The target is a PIN domain protein from Cruoricaptor ignavus, predicted to bind nucleic acids; the sequence used here may be one domain of it.

Target sequence: MNLVVDANIIFSALLNPSSDIGTMLLSFDAEYRLFAPEFIRTELSRYSEKIRKYSKLDDDELQLICREVFSTVNLISEDLISLESWKRAHHLLKEIDEDDTPFLALALELNTKIWTGDKRLLTELQDHTVSSRELLSGKF

The binder is a nanobody of 116 residues that starts as: EVQLVESGGGLVQAGGSLGLSCSASGLTVSDYHMGWYRQAPGKQREFVARIYRYGIIDYADTVKGRFTISRDNAKNTVYLQMNSLKPEDTAVYYCSSYRKRLGEYWGQGTLVTVSS

Predicted starting complex, target first:
Amino acid sequence: MNLVVDANIIFSALLNPSSDIGTMLLSFDAEYRLFAPEFIRTELSRYSEKIRKYSKLDDDELQLICREVFSTVNLISEDLISLESWKRAHHLLKEIDEDDTPFLALALELNTKIWTGDKRLLTELQDHTVSSRELLSGKF
Amino acid sequence: EVQLVESGGGLVQAGGSLGLSCSASGLTVSDYHMGWYRQAPGKQREFVARIYRYGIIDYADTVKGRFTISRDNAKNTVYLQMNSLKPEDTAVYYCSSYRKRLGEYWGQGTLVTVSS
């Protein structure tokens, strides 16, 4: 089963890999394949100072966990997403959070859901999202 | 420091055309949702056009078919080509950048006057 990973899930794992989210991401069942838009690398570089400031990890540990996370999450070029998926994602998200449009576009392209902790997305895009709690329970 | 600098405003006759530019420094335009807004005297600022980071474009209904937003990533510049101008297009035009997690920035504006 394919699953798209929200930027905040990735950032949570980098800040605290021992958290429930961090351990879920890094030890995810081989039955699940994790995906994210390649743009997430740009987002990570912009938050690198913030990650260092709030992480419990030193620089060597952060480098290791970044490699582990990005070996686990398959990054997909945004050029591989069809225009139809982009347009549908844009229409659903432009009144909610335009920064999440690439994640939804990828999820629509892969015919799957976004793993997110964002309560607004979980409420307003229920058919397209899954929470950490739902993943742990298998109810999704 | 982020700066958005609009240029190209001026006086133009109704039915004419005018091109606006927005040069950005301190940010990369391809990483932001870039847009144009306008404010006529005594009115609230209103949306004109936006090009989203992922390339989709939205226009206000009042300008659709007459105005074209574009960007040149190599020049770090966003454009607004305005055709078939009407007196009601008279306003100060503002360039904007927005990413929810990176912030919102505005230029100082450029005046467009359309005479009848």
């Amino acid at each position: 089963m394919n699953l798209v990973v929200d930027a905040n899930i990735i950032f949570s794992a980098l800040l605290n890999p021992s958290s429930d989210i961090g351990t879920m991401l890094l030890s995810f069942d081989a039955e699940y394949r994790l995906f994210a838009p390649e743009f997430i690398r740009t987002e990570l570089s912009r938050y690198s100072e913030k990650i260092r400031k709030y992480s419990k990890l030193d620089d060597d540990e952060l480098q290791l966990i970044c490699r582990e996370v990005f070996s686990t999450v398959n990054l997909i070029s945004e050029d591989l997403i069809s225009l139809e998926s982009w347009k549908r994602a844009h229409h659903l998200l432009k009144e909610i959070d335009e920064d999440d449009t690439p994640f939804l576009a990828l999820a629509l392209e892969l015919n799957t859901k976004i793993w997110t902790g964002d309560k607004r997305l979980l409420t307003e895009l229920q058919d397209h999202t899954v929470s950490s709690r739902e993943l742990l329970s298998g109810k999704f | 420091e982020v700066q958005l600098v609009e240029s190209g405003g001026g006086l133009v006759q109704a039915g004419g055309s005018l091109g606006l530019s927005c040069s950005a420094s301190g940010l990369t335009v391809s990483d932001y949702h870039m847009g144009w807004y306008r404010q006529a005297p005594g009115k609230q600022r209103e949306f004109v056009a936006r090009i989203y980071r992922y390339g989709i474009i939205d226009y206000a209904d009042t300008v659709k078919g007459r105005f074209t937003i574009s960007r040149d990533n190599a020049k770090n510049t966003v454009y607004l080509q305005m055709n078939s101008l009407k007196p009601e297009d008279t306003a100060v035009y503002y360039c904007s950048s927005y990413r929810k997690r990176l912030g919102e920035y505005w230029g100082q504006g450029t005046l467009v006057t359309v005479s009848s």

The site is mostly helical. One part includes target Phe39, Glu43, Arg46 and Tyr47. Another runs from Trp86 and His90 through Lys94 to an acidic stretch, Asp97, Glu98 and Asp99, and on to Pro102.

Every structure and binding effect described here is a computational prediction, not a measurement. Numbering is sequential along each chain and follows no antibody scheme. Edits are always to the binder, and each candidate is made from the running best and compared with it.

## Candidate 1

Does Asp58→Asn in CDR2 improve binding, or is it a liability?

Prediction: It's a serious liability. Binder Asp58 forms a hydrogen bond with target His90 and a salt bridge with target Lys94. Asparagine has a similar shape but no charge, so losing the salt bridge is a plausible cause, though the variant cannot be placed reliably on the target. The starting design remains the running best.

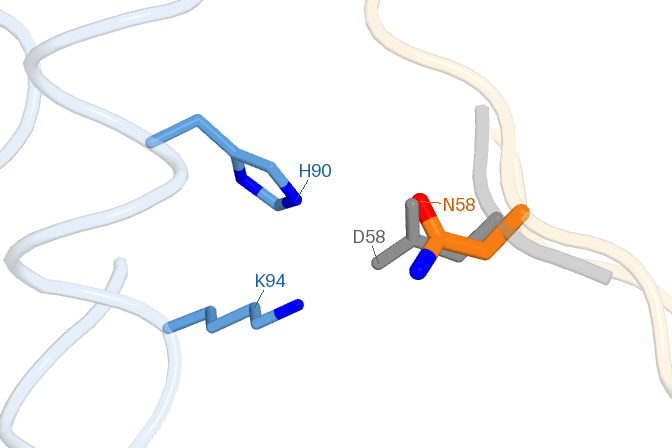
Asp58→Asn, with the old side chain in gray, the new one in orange, and target His90 and Lys94 in blue. Here and below, any dashes link polar atoms that lie close in one sampled model; the text goes by what most predictions agree on, which may be fewer bonds.

## Candidate 2

Do Ile56→Met in CDR2 and Lys100→Asn in CDR3 improve complementarity at the interface?

Prediction: Yes, binding improves. Binder Met56 rests against target Lys87 and His90, as isoleucine does. Binder Asn100 trades a salt bridge with target Asp97 for a hydrogen bond, fits against Asp97 and Asp99, and keeps the backbone hydrogen bond to Asp99. Binder Tyr98 also gains a hydrogen bond to target Glu98. The shorter side chain may suit the acidic stretch, but neither edit is tested alone. Both are carried forward.

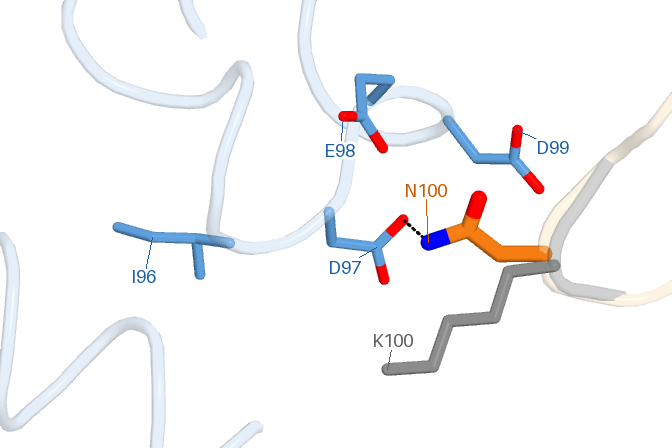
Lys100→Asn beside target Asp97, Glu98 and Asp99.

## Candidate 3

Do Tyr52→Asn and Met56→Asn in CDR2 disrupt the binder's association with the target?

Prediction: Yes, association is severely disrupted. In the running best, both side chains lie against target His90, with the tyrosine also touching target Glu98 and the methionine target Lys87. Two small polar residues probably cannot cover that surface. No dependable pose emerges, and the two effects cannot be separated. Neither edit is kept.

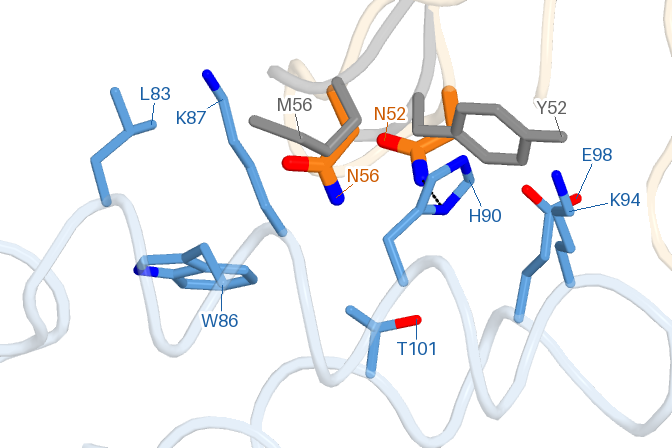
Tyr52→Asn and Met56→Asn near target Lys87, His90 and Glu98.

## Candidate 4

Does Leu102→Tyr in CDR3 improve binding, or is it a liability?

Prediction: It improves binding. Leucine only leans on target Arg46. Tyrosine keeps that contact and adds hydrogen bonds to target Glu43 and Arg46, so a ring with a polar tip seems better matched to this charged helix. Binder Asp31 loses its packing against Arg46, while binder Arg99 is no longer close to that like charge. Tyr102 joins the running best.

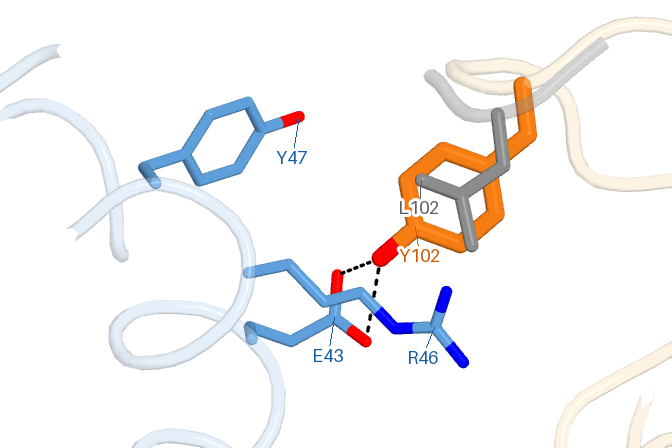
Leu102→Tyr with target Glu43, Arg46 and Tyr47.

## Candidate 5

Do Tyr32→Leu in CDR1 and Asp58→Asn in CDR2 improve the fit to the target?

Prediction: No, binding worsens greatly. Binder Tyr32 only grazes target Arg46, whereas binder Asp58 engages target His90 and Lys94. The variant's pose is too uncertain to show new contacts. Asp58→Asn alone does similar damage in candidate 1 and could account for this result, leaving the leucine's effect unknown. Both edits are dropped.

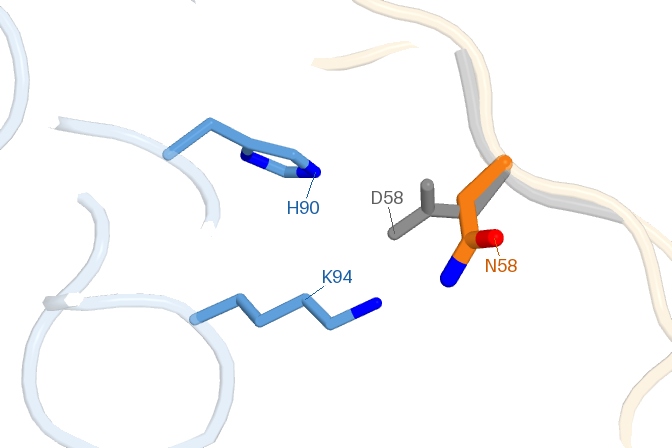
Asp58→Asn near target His90 and Lys94, with the variant laid onto the earlier design's pose.

## Candidate 6

Does Arg53→Phe in CDR2 disrupt association with the target?

Prediction: No, association is promoted. Arginine touches target Phe39 and forms a salt bridge with target Glu78. Phenylalanine gives up the bridge but nestles against target Phe39, Asp99 and Pro102, which suggests that covering this partly nonpolar patch is worth more than the charge pair.

CDR3 adjusts too. Binder Arg101 gains a hydrogen bond to target Asn8 and loses a salt bridge with target Asp100, binder Tyr102 reaches target Tyr47, and the hydrogen bonding of binder Asn100 shifts toward target Asp97. Phe53 is carried forward.

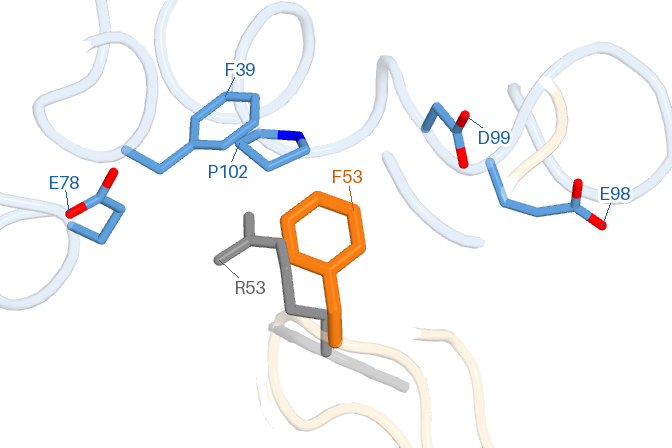
Arg53→Phe among target Phe39, Glu78, Asp99 and Pro102.

## Candidate 7

Does Asp58→Pro improve binding, or is it a liability?

Prediction: It's a major liability. Proline cannot reproduce aspartate's bonds to target His90 and Lys94, and it makes no lasting contact of its own. The effects spread: binder Tyr54 loses its hydrogen bond to His90, and binder His33 and Phe53 lose some packing. New hydrogen bonds from binder Tyr52 and Tyr54 to target Glu98 apparently do not compensate. Asp58 stays.

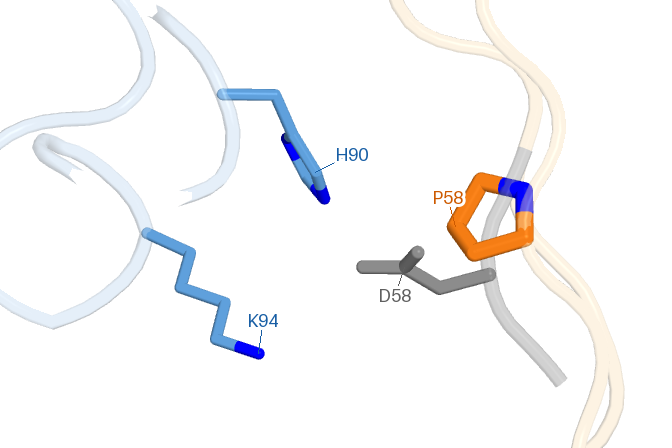
Asp58→Pro beside target His90 and Lys94.

## Candidate 8

Do Asn100→His and Arg101→Leu in CDR3 improve complementarity at the interface?

Prediction: No, binding worsens. Histidine retains the backbone hydrogen bond to target Asp99 but loses asparagine's close packing and its bond to target Asp97. Leucine lies against target Tyr47, giving up arginine's hydrogen bonds to target Asn8 and Asp99. The bond from binder Tyr98 to target Glu98 also goes. A thinner polar network is the likely cost, and either edit could contribute. Neither is kept.

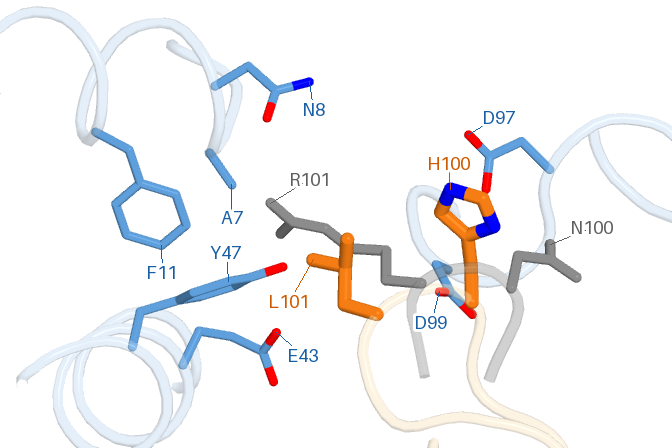
Asn100→His and Arg101→Leu with target Asn8, Tyr47, Asp97 and Asp99.

## Candidate 9

Do Tyr98→Asn and Arg101→Asn in CDR3 disrupt association with the target?

Prediction: Yes, association is weakened. Binder Asn98 has no stable contact to replace tyrosine's hydrogen bond to target Glu98. Binder Asn101 bonds to target Tyr47 instead of Asn8 and Asp99. Binder Arg99 also loses its salt bridge with target Asp99, although binder Asn100 and Tyr102 pick up contacts. The losses seem to dominate, but this pair does not show which edit matters more. The running best stands.

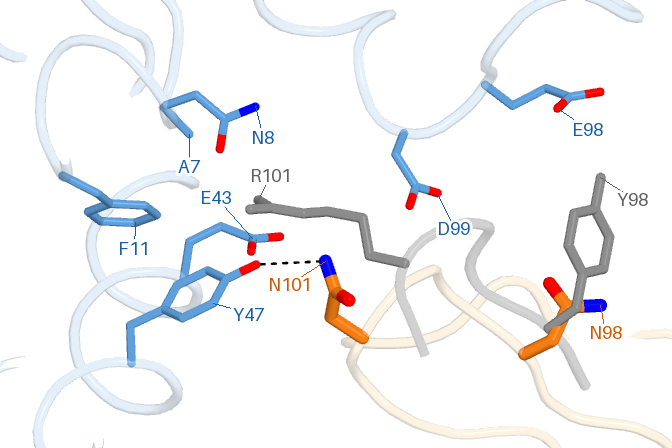
Tyr98→Asn and Arg101→Asn with target Asn8, Tyr47, Glu98 and Asp99.

## Candidate 10

Does Asp58→Gln improve binding, or is it a liability?

Prediction: It's a severe liability. Glutamine can form hydrogen bonds, yet it holds neither of aspartate's partners, target His90 and Lys94. Asparagine, proline and glutamine all remove the negative charge and all fare much worse, which points to the carboxylate as the important feature. The edit is dropped.

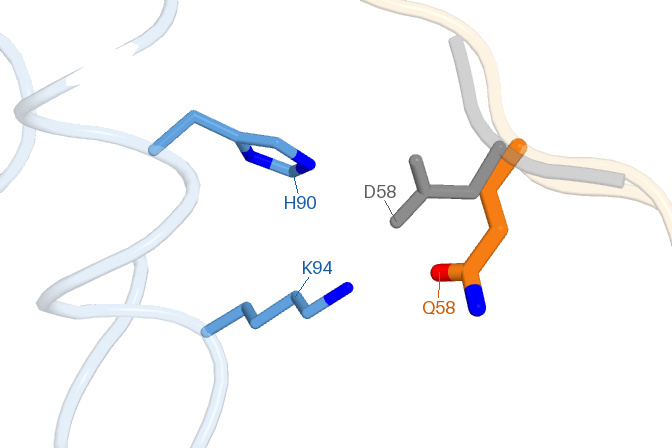
Asp58→Gln beside target His90 and Lys94.

## Candidate 11

Does Tyr54→Ile in CDR2 improve the fit to the target?

Prediction: No, binding worsens sharply. Binder Tyr54 sits among target Trp86, His90, Thr101 and Pro102, with hydrogen bonds to His90 and Thr101. Isoleucine offers neither the broad ring nor the hydroxyl, and the variant finds no convincing position on the target. Hydrophobic character alone seems insufficient here, and Tyr54 stays.

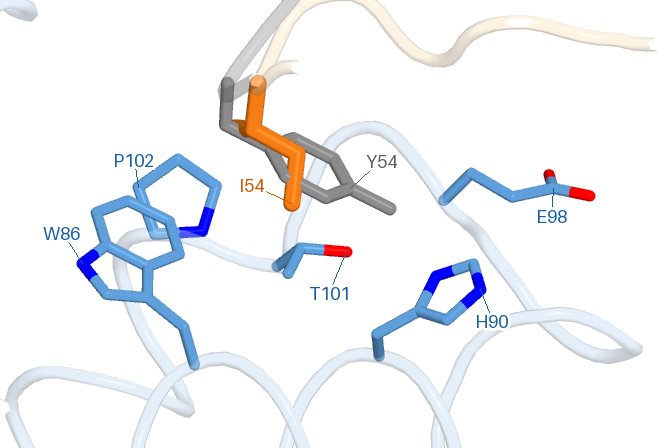
Tyr54→Ile among target Trp86, His90, Thr101 and Pro102.

## Candidate 12

Does Arg101→Asn on its own disrupt association with the target?

Prediction: Yes, association is weakened. The hydrogen bonds to target Asn8 and Asp99 give way to a glancing contact with target Tyr47, and binder Tyr102 comes away from that ring. Asparagine probably lacks the necessary reach or charge. This edit from candidate 9 therefore carries a cost by itself, and it is not kept.

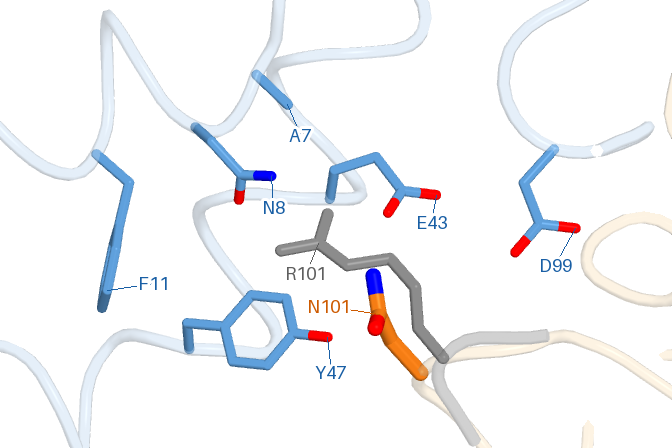
Arg101→Asn near target Asn8, Tyr47 and Asp99.

## Candidate 13

Do Tyr52→Ser in CDR2 and Arg99→Lys in CDR3 improve binding, or are they a liability?

Prediction: They're a large liability. Serine loses the ring's packing against target His90 and Glu98. Lysine still touches target Asp99 but keeps only the salt bridge with target Glu43, where arginine bridges both. Target Glu98 gains a salt bridge with binder Arg50 but now lies near the like charge of binder Asp58, and binder Arg101 releases target Asn8. Lost packing and lost charge pairing may both matter. Neither edit is kept.

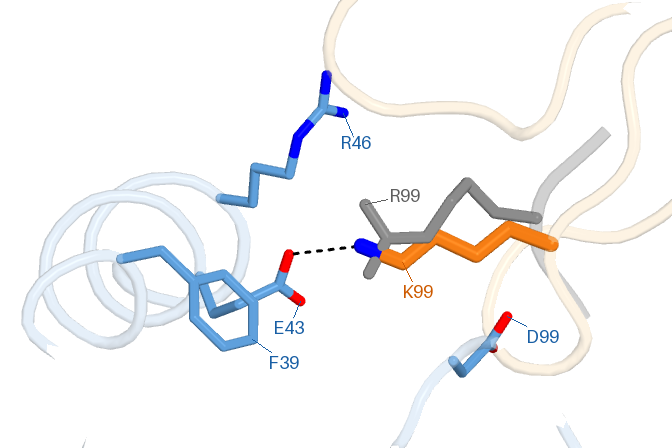
Arg99→Lys with target Glu43, Arg46 and Asp99.

## Candidate 14

Does Arg99→Asn improve complementarity at the interface?

Prediction: No, binding becomes much worse. Binder Arg99 pairs with target Glu43 and Asp99, despite lying near the positive target Arg46 in the running best. The short, neutral asparagine merely brushes Asp99, and binder Tyr54, Arg101 and Tyr102 lose contacts with target Pro102, Asn8 and Tyr47, respectively. The salt bridges appear to be worth far more than any relief from repulsion. Arg99 stays.

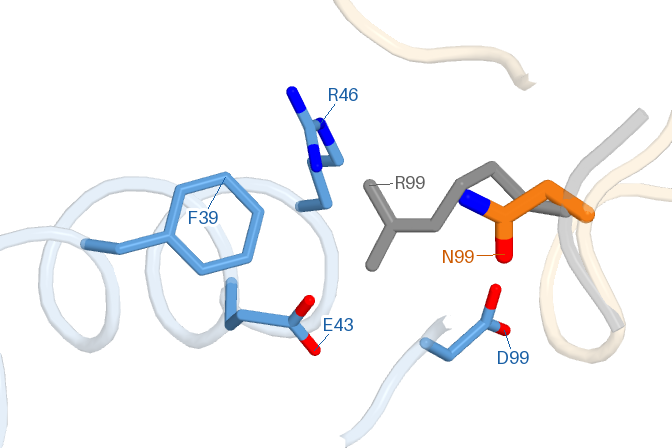
Arg99→Asn with target Glu43, Arg46 and Asp99.

## Candidate 15

Do Asp31→Tyr in CDR1 and Arg99→Lys in CDR3 disrupt association with the target?

Prediction: Yes, association is weakened. Tyrosine lies against target Thr42 and Arg46 but forfeits aspartate's salt bridge with Arg46. Lysine again bridges to target Glu43 and not Asp99, while binder Arg101 trades its bond to target Asn8 for a salt bridge with target Asp100. Neither edit is isolated, though the milder decline suggests that Tyr52→Ser contributes to the larger one in candidate 13. The running best is unchanged.

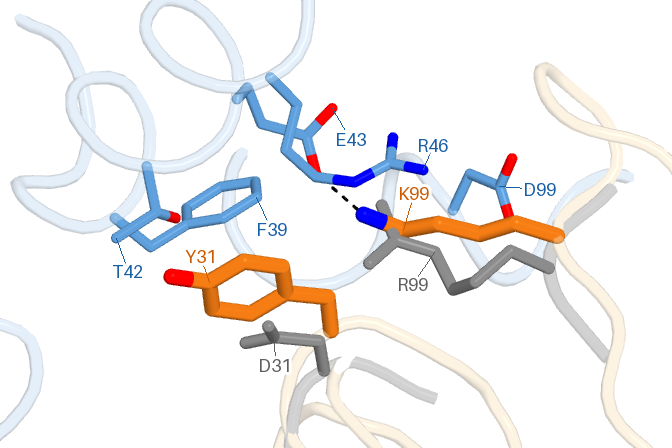
Asp31→Tyr and Arg99→Lys near target Thr42, Glu43, Arg46 and Asp99.

## Candidate 16

Does Tyr98→Arg improve binding, or is it a liability?

Prediction: It's a serious liability. Arginine replaces a hydrogen bond to target Glu98 with salt bridges to target Glu98 and Asp99, which looks attractive locally. However, the pose shifts: binder His33 loses its contacts with those same acids, and binder Asp31 loses its salt bridge with target Arg46. The new pairing seems to come at CDR1's expense, and Tyr98 stays.

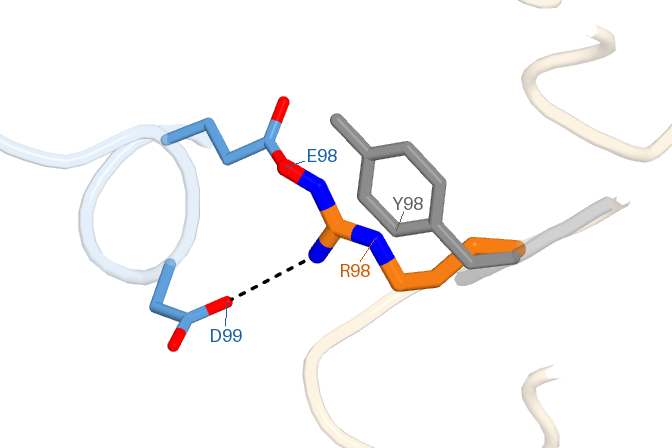
Tyr98→Arg beside target Glu98 and Asp99, with the old binder laid onto the new pose.

## Candidate 17

Does Arg101→Tyr improve the fit to the target?

Prediction: No, binding worsens. Tyrosine rests against target Tyr47, but arginine's hydrogen bonds to target Asn8 and Asp99 disappear. As with leucine and asparagine, contact with Tyr47 seems a poor substitute for those bonds. The edit is dropped.

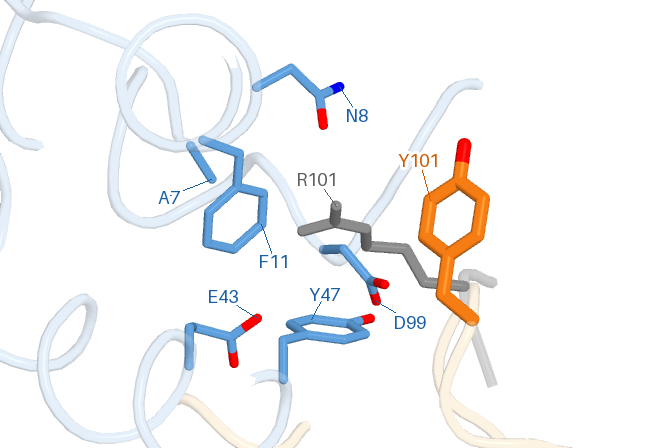
Arg101→Tyr near target Asn8, Tyr47 and Asp99.

## What the predictions favor

The overall best is candidate 6, which carries Arg53→Phe, Ile56→Met, Lys100→Asn and Leu102→Tyr. It is predicted to bind far better than the starting design, and its interface is modelled with confidence.

Final sequence: EVQLVESGGGLVQAGGSLGLSCSASGLTVSDYHMGWYRQAPGKQREFVARIYFYGMIDYADTVKGRFTISRDNAKNTVYLQMNSLKPEDTAVYYCSSYRNRYGEYWGQGTLVTVSS

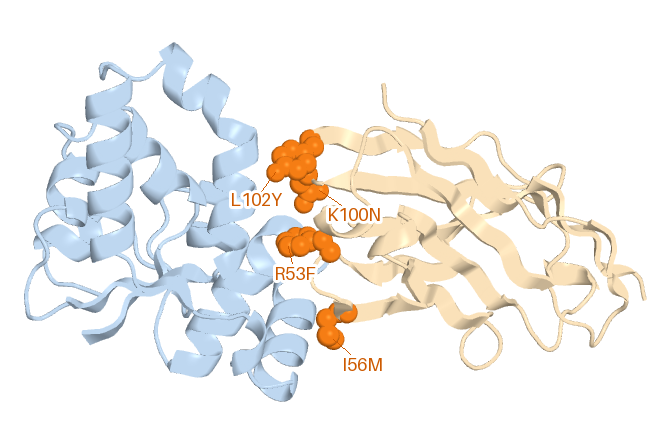
The final complex, with the target in pale blue, the binder in pale orange, and side chains that differ from the start as orange spheres.

In CDR2, the predictions favor an acid beside a group of large packing residues. Binder Asp58 pairs with target His90 and Lys94, while binder Tyr54 supplies both a ring and hydrogen bonds around His90 and target Thr101. Binder Phe53 covers the patch at target Phe39 and Pro102. Bulk also seems useful at binder Tyr52 and Met56, though that evidence comes from paired edits.

In CDR3, they favor arginine at binder position 99 to bridge target Glu43 and Asp99, and at 101 to reach target Asn8. Binder Tyr102 combines packing with hydrogen bonding at target Arg46, and a compact amide at binder position 100 appears to suit the acidic stretch, again on paired evidence.

The predictions argue against neutralizing binder positions 58, 99 or 101, shrinking the CDR2 rings, or exchanging CDR3's hydrogen bonds for packing alone. Even a new salt bridge, as at binder position 98, is best avoided if it displaces the contacts of binder Asp31 and His33.